# An Antibody Fv on a Peptidase S24/S26 Domain

The target is a peptidase S24/S26A/S26B/S26C domain-containing protein from unclassified Gammaproteobacteria.

Target sequence: MLNLFQVSGVSMMPSYKPRQYVLSFASRNIKKDDVIVFKDSKNEKFIKRVSWVNNEKFKVQSDNKNYPSVILGKVLETKDIIGKVIFKF

Starting antibody Fv, heavy then light chain, each numbered sequentially from its own first residue: VH: EVQLVQSGAEVKKPGASVKVSCKASGYNFLNYFIHWVRQAPGQGLEWMGRIYAEDGETNYAQKFQGRVTMTRDTSISTAYMELSRLRSDDTAVYYCARGIADYWGQGTLVTVSS VL: QSVLTQPPSVSEAPRQRVTISCSGSSSKYDPANVHWYQQLPGKAPKLLIYYVEFRHAGVSDRFSGSKSGTSASLAISGLQSEDEADYYCAAHSFSLGLDVFGGGTKLTVL

The two are predicted to dock like this:
């Protein structure tokens, strides 16, 4: 399943700019350096780069080291992954 | 509460080196760049370089290449800037700032006098 | 040669509006990556605006940012005496890993 999202923040610059669109493919088979879309407990969506994976757990990083997200450092669960980013425009 | 606390003022002679520390607290030190910026008396802000705290990778302004070394100690959340072969026009207040510079250290006055 | 050019000073009466410009002179810096800082006398700088238009937490909505072409602008409305300060633009080059500050603008409220 493919999903379309619009980037709204600066935490993934320069790779992803505000108002760009990303196309994701539904998959939970992730590896380090994949860019993914996932949700938190409030159903808010995030775009981030995978920094670490172990079984059903993962961590993420922001590409923008000047404005990183607060979700960095949390151990996240693969069940919350919406998909892997495959294209941007 | 995010804080960046810098080491105290220093007086140096020309030809010496200075090492300024910047201790971070209240946030995840590993996730951010630390920038070093100086300001000579009555002058504007001058970017010197930055370090990524997690891996220690640095980028320096060309003006300081060969004289500046930026390091960090992740065990104590502290960044360092060392400037060598000091001359009188290196007299300035030296600041550290994290990331987008939403937080700045209090500044460290370095005076270089012969 | 300055990479980011600001007027050295601007002045305006209380309760009026002032605009401070920041122009790029190098292809190394993307004007969409301009940030604005306020520096009160004897103090460290404070972030006002990041990435042209986003206001930092706690900054009054009297402060706003915009860009046009290769130039960015900081606007301050409803000027107050406590707005007297130096204002700096800065730009970040993701491709070169370099940052630069503009020369600064002294704002006087007359």
């Amino acid at each position: 399943m493919l999903n379309l999202f619009q980037v709204s923040g600066v935490s993934m610059m320069p790779s992803y700019k505000p108002r760009q669109y990303v196309l994701s493919f539904a998959s939970r088979n992730i590896k380090k350096d994949d860019v993914i879309v996932f949700k938190d407990s409030k159903n808010e969506k995030f775009i981030k780069r995978v920094s670490w994976v172990n079984n059903e757990k993962f961590k993420v990083q922001s590409d923008n080291k000047n404005y990183p997200s607060v979700i960095l450092g949390k151990v996240l669960e693969t069940k919350d992954i919406i998909g892997k980013v495959i294209f941007k425009f | 509460e995010v804080q960046l606390v810098q080491s105290g003022a220093e007086v140096k002679k020309p030809g010496a080196s200075v090492k300024v520390s910047c201790k971070a607290s209240g946030y995840n030190f590993l996730n951010y760049f630390i920038h070093w910026v100086r300001q000579a008396p009555g002058q504007g802000l001058e970017w010197m370089g930055r370090i990524y705290a997690e891996d220690g990778e640095t980028n320096y302004a060309q003006k300081f290449q060969g004289r500046v070394t930026m390091t960090r100690d992740t065990s104590i959340s502290t960044a360092y800037m060392e400037l060598s072969r000091l001359r009188s026009d290196d007299t300035a207040v030296y600041y550290c700032a994290r990331g987008i510079a939403d937080y700045w250290g209090q500044g460290t006055l370095v005076t270089v006098s012969s | 040669q300055s990479v980011l050019t600001q007027p050295p000073s601007v002045s305006e009466a209380p309760r009026q509006r002032v605009t401070i410009s920041c122009s790029g002179s190098s292809s190394k810096y993307d004007p969409a990556n301009v940030h604005w800082y306020q520096q009160l006398p004897g103090k460290a700088p404070k972030l006002l605006i990041y990435y042209v238009e986003f206001r930092h937490a706690g900054v009054s909505d009297r402060f706003s940012g915009s860009k046009s072409g290769t130039s960015a602008s900081l606007a301050i409305s409803g000027l107050q005496s406590e707005d007297e300060a130096d204002y700096y633009c800065a730009a970040h080059s993701f491709s070169l890993g370099l940052d630069v500050f503009g020369g600064g603008t002294k704002l006087t409220v007359l």

Every structure and every effect on binding described here was computed, by a model that predicts the complex and judges its interface; nothing was measured.

## CDR-H1 and CDR-L2

The first variant combined heavy Y32F with light Y51N, and it ranked worse than the parent sequence, here the starting design. Heavy Y32, in CDR-H1, had rested on target P68. Light Y51, in CDR-L2, had covered V10 and M13 and hydrogen-bonded to N64. Neither new side chain was placed reliably, so the contacts cannot be compared. Asparagine is small and has no ring to cover V10 and M13, which may have contributed. The parent sequence stayed as it was.

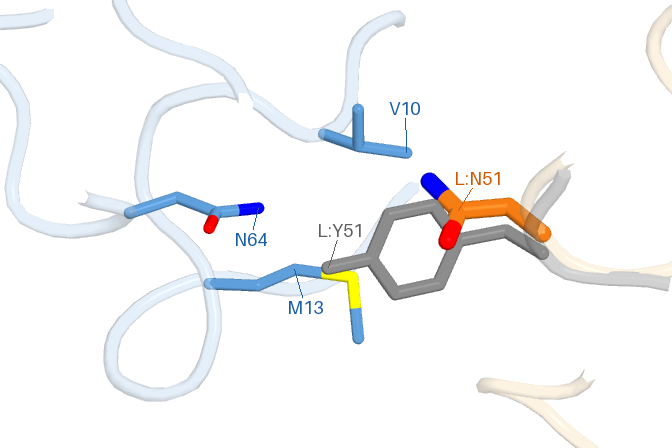
Light Y51N, with the old side chain in gray, the new one in orange and target residues V10, M13 and N64 in blue, modelled onto the earlier design's pose. Each close-up shows one of several predicted models, with close polar atoms joined by dashes; only those that persist from model to model count as bonds in the text.

Next came heavy Y32Q/F33Y, two neighboring replacements in CDR-H1. This variant was predicted to bind better, and both changes entered the parent sequence. The local contacts hardly moved: Q32 still met P68, and Y33 kept F33's place beside K65 and N66, along with the backbone-to-backbone hydrogen bond to K65. Elsewhere, light D30 formed a salt bridge with target K17, while heavy N31 lost L72 and light F94 lost N64. The new pairing of opposite charges may have helped, but the gain cannot be assigned to either replacement.

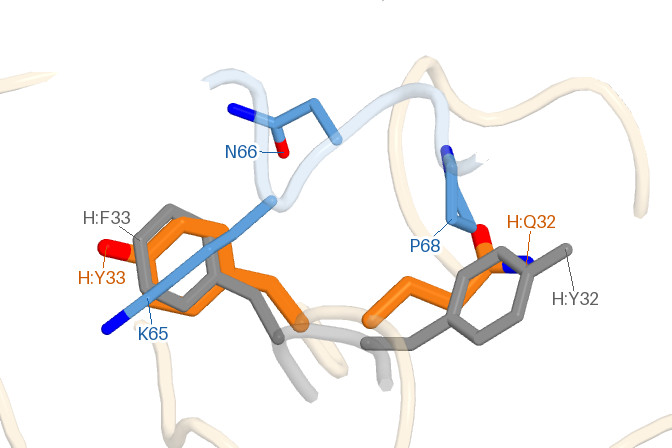
Heavy Y32Q and F33Y beside target residues K65, N66 and P68.

Heavy H35E/D55S followed, pairing a CDR-H1 replacement with one in CDR-H2. It ranked far worse, and neither change was kept. H35 had hydrogen-bonded to target N66, whereas D55 had only grazed K65. The model was unsure where the new residues sat. Glutamate puts a negative charge where histidine had been, which could have upset the pairing with N66, though the share owed to D55S is unknown.

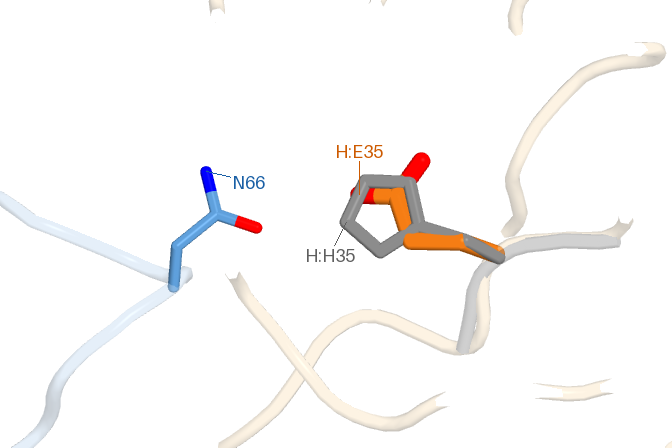
Heavy H35E near target residue N66, modelled onto the earlier design's pose.

In the light chain, Y51R/F94Y joined CDR-L2 to CDR-L3. The result was a far worse predicted binder, so the parent sequence held. Y51 had touched V10 and M13 and hydrogen-bonded to N64, and F94 had leaned on P14. No dependable placement emerged for either replacement. A plausible reason is that arginine set a charged, flexible chain where an aromatic ring had covered the hydrophobic V10 and M13.

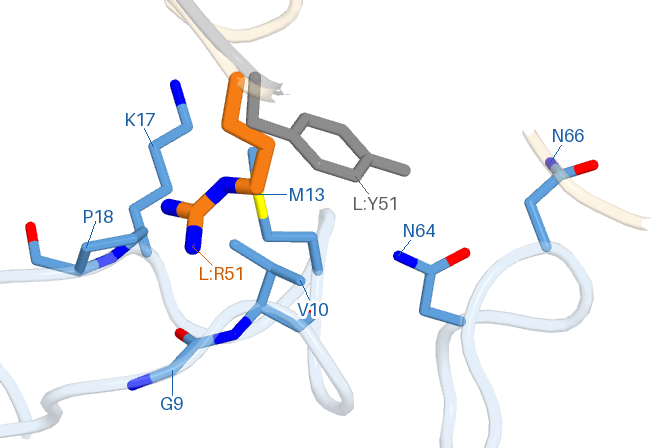
Light Y51R among target residues G9, V10, M13, K17, P18, N64 and N66, modelled onto the earlier design's pose.

## Heavy position 32 and its neighbors

Heavy Q32W/I100Q changed CDR-H1 and CDR-H3 together, and it ranked worse. Before the change, Q32 had touched P68, while I100 had covered N66 and Y67 and shared a backbone-to-backbone hydrogen bond with N66. Both new residues were left without a trustworthy position, so the contacts do not explain the drop. The parent sequence was unchanged.

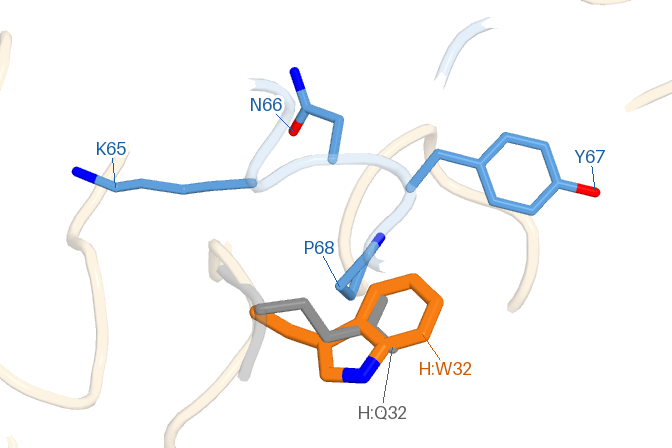
Heavy Q32W near target residues K65, N66, Y67 and P68.

Heavy Q32M was then combined with light Y50H, a replacement at the edge of CDR-L2. The pair was predicted to bind worse and was set aside. Light Y50 had both lain against target Y67 and hydrogen-bonded to it. The prediction gave no firm location for H50 or for heavy M32. Histidine's ring is smaller than tyrosine's and may have covered Y67 less well, but methionine at heavy 32 could also have played a part.

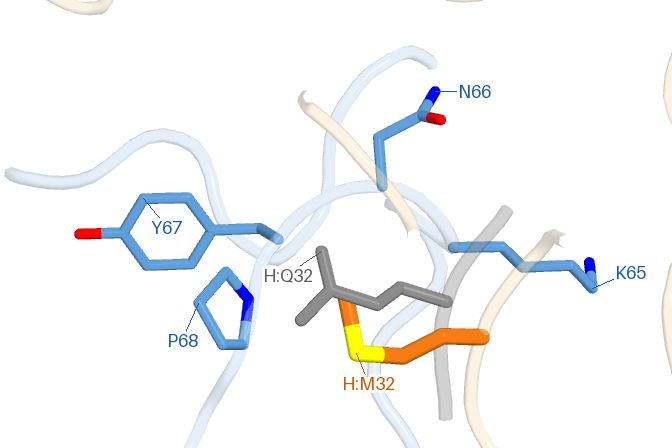
Heavy Q32M near target residues K65, N66, Y67 and P68.

With heavy Y33I/D55N, the ranking fell far below that of the parent sequence, which therefore stayed in place. Y33 had sat against K65 and N66, with its backbone hydrogen-bonded to that of K65. The pose of I33 could not be trusted, nor could that of N55, whose predecessor had little contact with K65. Isoleucine lacks tyrosine's aromatic ring, a likely handicap here, although D55N was never tested alone.

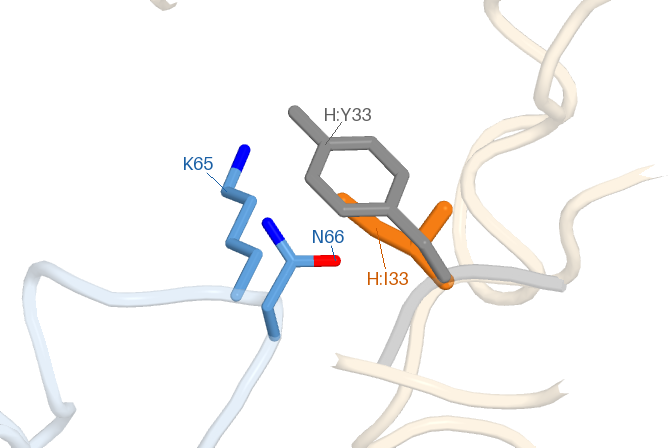
Heavy Y33I near target residues K65 and N66, modelled onto the earlier design's pose.

Heavy N31Y/Q32L altered two adjacent CDR-H1 residues. The variant ranked better and became the new parent sequence. N31 had touched P68; Y31 reached L72 and G73 instead. L32 kept P68 and added N66 and Y67. Heavy R98, in CDR-H3, also came to rest on P68, while light Y50 lost its hydrogen bond to Y67. The two larger hydrophobic surfaces probably suited this stretch of the target, but the pair was tested only as a unit.

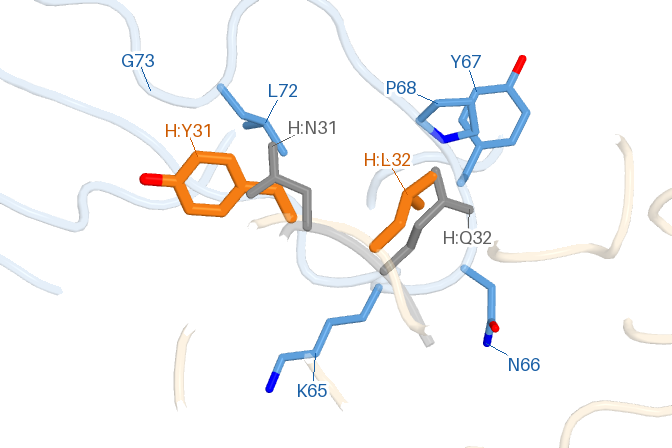
Heavy N31Y and Q32L near target residues K65, N66, Y67, P68, L72 and G73.

## CDR-L2 and CDR-L3 on V10, M13 and N64

Light D30S/Y51I ranked worse, and the parent sequence was retained. Position 30, in CDR-L1, had no lasting contact with the target either before or after; the earlier salt bridge to K17 was already absent from this parent. At position 51, isoleucine still touched V10 but lost M13 and the hydrogen bond to N64. Its side chain is hydrophobic but cannot hydrogen-bond, which probably accounts for part of the decline.

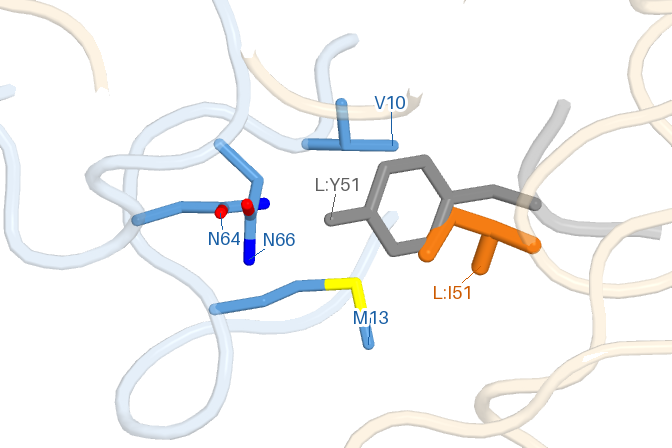
Light Y51I near target residues V10, M13, N64 and N66.

Light Y51R/F94N brought arginine back to position 51, with asparagine at 94. It was predicted to bind far worse, and neither replacement was adopted. Y51 had held V10, M13 and N64, and F94 had covered M13 and P14. Where the new side chains would go remained unclear. Both aromatic rings were gone from a largely hydrophobic patch, a reasonable explanation that still does not separate the two changes.

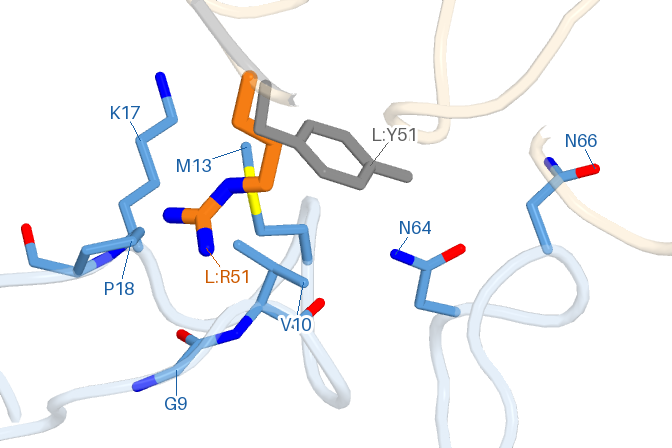
Light Y51R among target residues G9, V10, M13, K17, P18, N64 and N66, modelled onto the earlier design's pose.

## CDR-H3 along N66, Y67 and P68

Heavy I100D/A101G, two adjacent CDR-H3 replacements, ranked better, and both were carried forward. D100 preserved the backbone-to-backbone hydrogen bond with N66 and still touched that residue, but it gave up I100's contact with Y67. Position 101 had no steady contact with the target before or after. The contacts therefore do not account for the improvement.

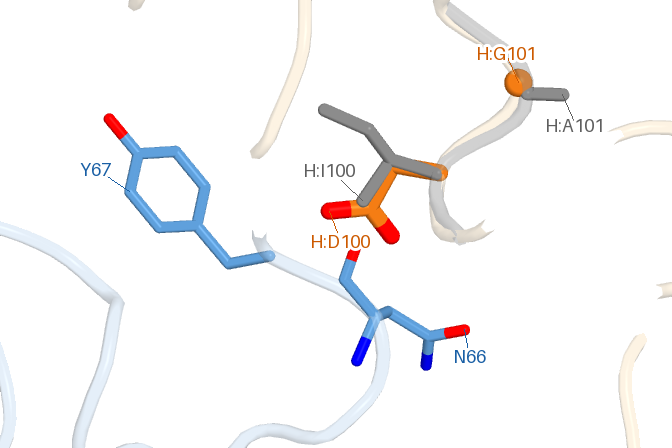
Heavy I100D and A101G near target residues N66 and Y67.

Heavy H35L/D102M was predicted to bind far worse and was dropped. L35 lost the hydrogen bond H35 had made to N66, and it touched nothing on the target steadily. M102, in CDR-H3, gained contact with Y67, where D102 had merely brushed P68. Around them, R98 came away from P68, and D100 moved from N66 to P68. Leucine's side chain cannot hydrogen-bond, so the loss at N66 may have outweighed the gain at Y67.

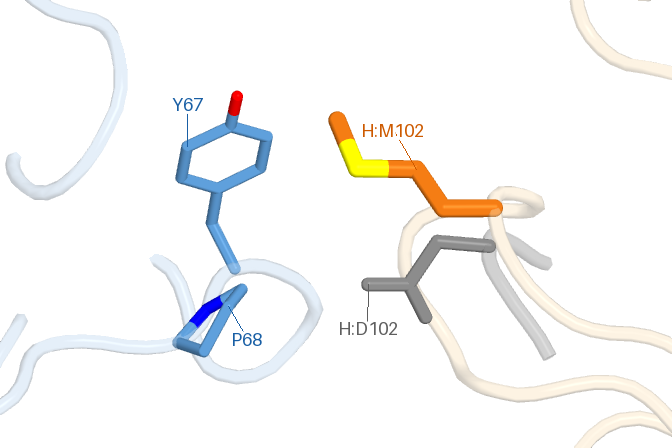
Heavy D102M near target residues Y67 and P68.

Heavy G99D was joined to light F94S, and the variant ranked far worse, leaving the parent sequence intact. G99, in CDR-H3, had been only marginally in contact with N66, while F94 had spanned M13, P14 and N64. The model could not settle either new residue. Serine is too small to replace phenylalanine's hydrophobic cover, but the aspartate may have been just as costly.

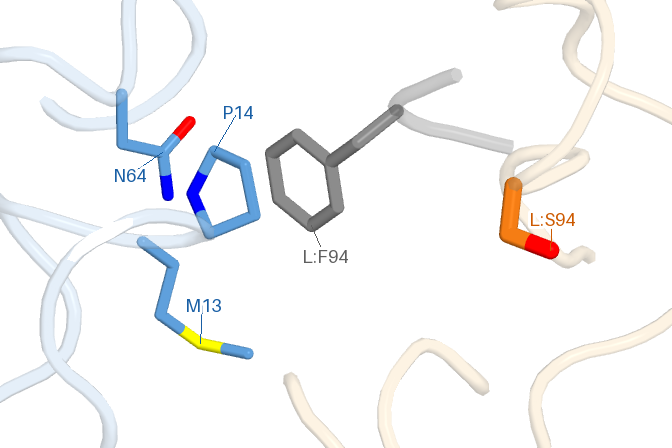
Light F94S near target residues M13, P14 and N64, modelled onto the earlier design's pose.

Heavy G99S/D102S also ranked far worse, and the parent sequence was kept. S99 touched N66 and hydrogen-bonded to its backbone, while S102 lost D102's faint contact with P68. Heavy R50 and light H92 gained hydrogen bonds to N66. Against this, Y33 lost its backbone bond to K65, H35 lost its bond to N66, and D100 traded N66 for P68. Glycine has no side chain, so even serine's modest bulk may have disturbed the neighboring contacts.

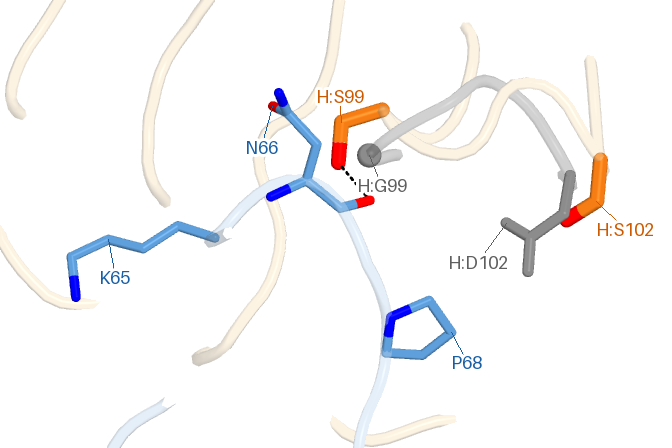
Heavy G99S and D102S near target residues K65, N66 and P68.

For heavy R98V/light Y50I, the prediction was worse binding, and neither change was kept. V98 no longer reached P68, and I50 retained only a trace of Y50's contact with V10 and none with Y67. The backbone bond between heavy D100 and N66 disappeared too, as did light F54's contact with V10 and light F94's with N64. Both replacements were smaller than the residues they removed, which fits the lost contacts.

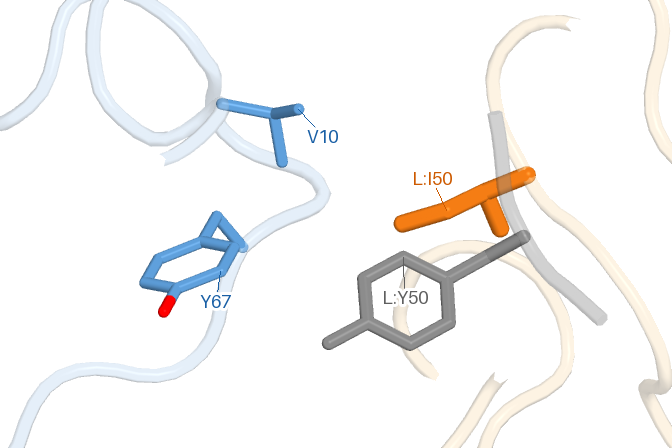
Light Y50I near target residues V10 and Y67.

Heavy Y33F/G99S restored the original residue at position 33 and put serine at 99 again. The variant ranked far worse, so the parent sequence stood. F33 kept its backbone bond to K65 and its contact there, but not its contact with N66. S99 again touched N66 and hydrogen-bonded to its backbone. Meanwhile, R98 lost P68, D100 lost its backbone bond to N66, and light Y50 lost Y67. Added bulk at 99 may again have been disruptive, though Y33F cannot be cleared.

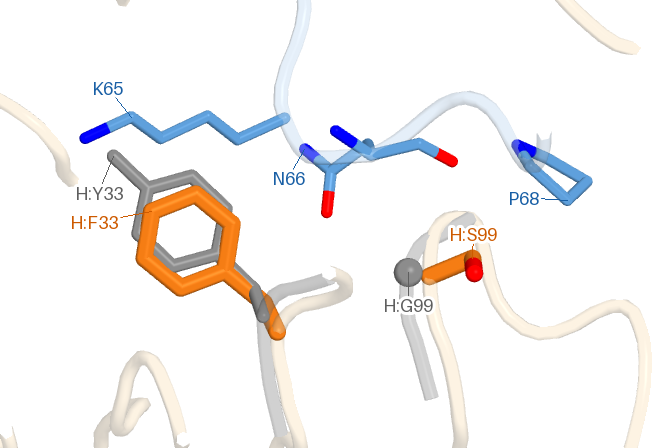
Heavy Y33F and G99S near target residues K65, N66 and P68.

Heavy Y31K/D100P was predicted to bind far worse and went no further. Y31 had covered L72 and G73; K31 instead came only loosely near Q61 and K65. P100 touched N66 and P68, but the backbone bond to N66 was lost. Lysine's positive charge near target K65 was probably unfavorable, while the effect of proline remains unseparated from it.

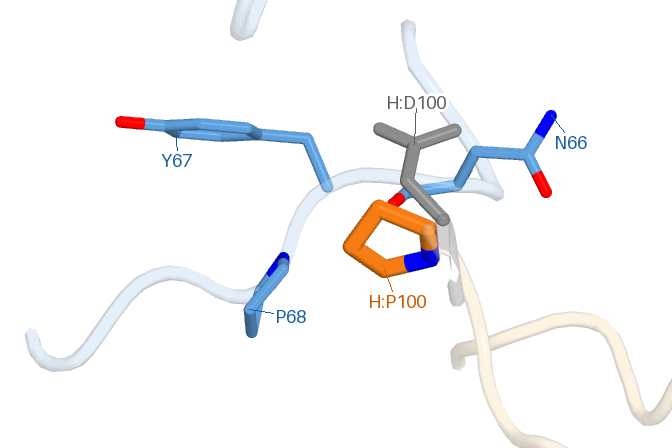
Heavy D100P near target residues N66, Y67 and P68.

Heavy L32Y/R98D returned tyrosine to position 32 and placed an acid at 98. It ranked far worse than the parent sequence, which was not changed. L32 had met N66, Y67 and P68, and R98 had also rested on P68. Neither replacement was positioned with confidence. Aspartate is much shorter than arginine and may not have covered P68, but the tyrosine could share the blame.

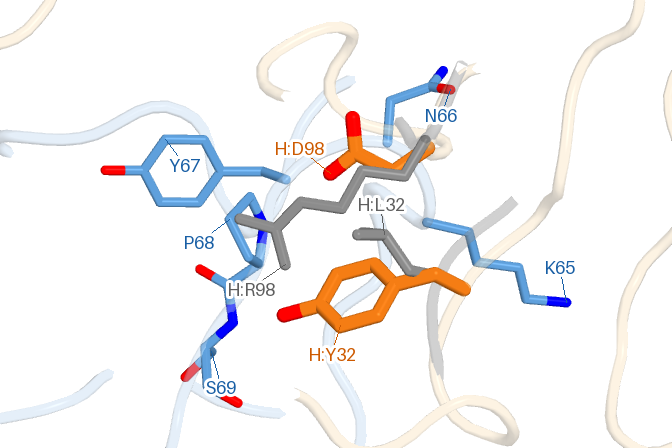
Heavy L32Y and R98D near target residues K65, N66, Y67, P68 and S69, modelled onto the earlier design's pose.

The best design overall was the parent sequence from heavy I100D/A101G. It differed from the start by heavy N31Y, Y32L, F33Y, I100D and A101G and ranked far better, with a predicted interface of moderate confidence.

Final design, heavy then light chain: VH: EVQLVQSGAEVKKPGASVKVSCKASGYNFLYLYIHWVRQAPGQGLEWMGRIYAEDGETNYAQKFQGRVTMTRDTSISTAYMELSRLRSDDTAVYYCARGDGDYWGQGTLVTVSS VL: QSVLTQPPSVSEAPRQRVTISCSGSSSKYDPANVHWYQQLPGKAPKLLIYYVEFRHAGVSDRFSGSKSGTSASLAISGLQSEDEADYYCAAHSFSLGLDVFGGGTKLTVL

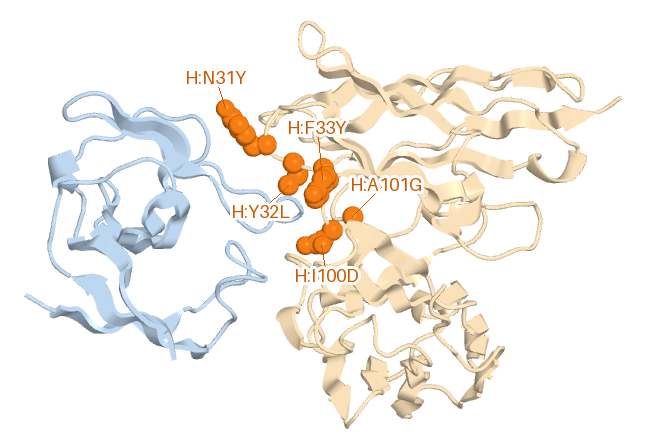
The whole final complex, with the target in pale blue, the binder in pale orange and the side chains that differ from the start as orange spheres.

## What this target wants from a binder

The predictions favored a CDR-H1 that offers hydrophobic and aromatic surface to the target's K65–G73 stretch: tyrosine at heavy 31 for L72 and G73, leucine at 32 for N66, Y67 and P68, and tyrosine at 33 beside K65 and N66. Glutamine at 32 was also tolerated for a time, so that position is not strictly hydrophobic. Histidine at heavy 35 was best left alone, since both glutamate and leucine appeared in far worse variants.

In CDR-H3, the predictions favored arginine at 98 against P68, glycine at 99, and aspartate at 100 with its backbone bonded to N66. All three variants that replaced G99 ranked far worse, even when serine gained a hydrogen bond. On the light chain, tyrosines at 50 and 51 and phenylalanine at 94 covered V10, M13, P14 and Y67, with Y51 also bonding to N64. Arginine at 51 and small polar residues at 94 are best avoided. The final model also showed light E53 in a salt bridge with target R19 and F54 against V10 and P18, but neither position was varied.

These lessons carry one shared doubt: every variant changed two residues at once, so no single replacement was proved responsible. Testing them one at a time would be the natural next step.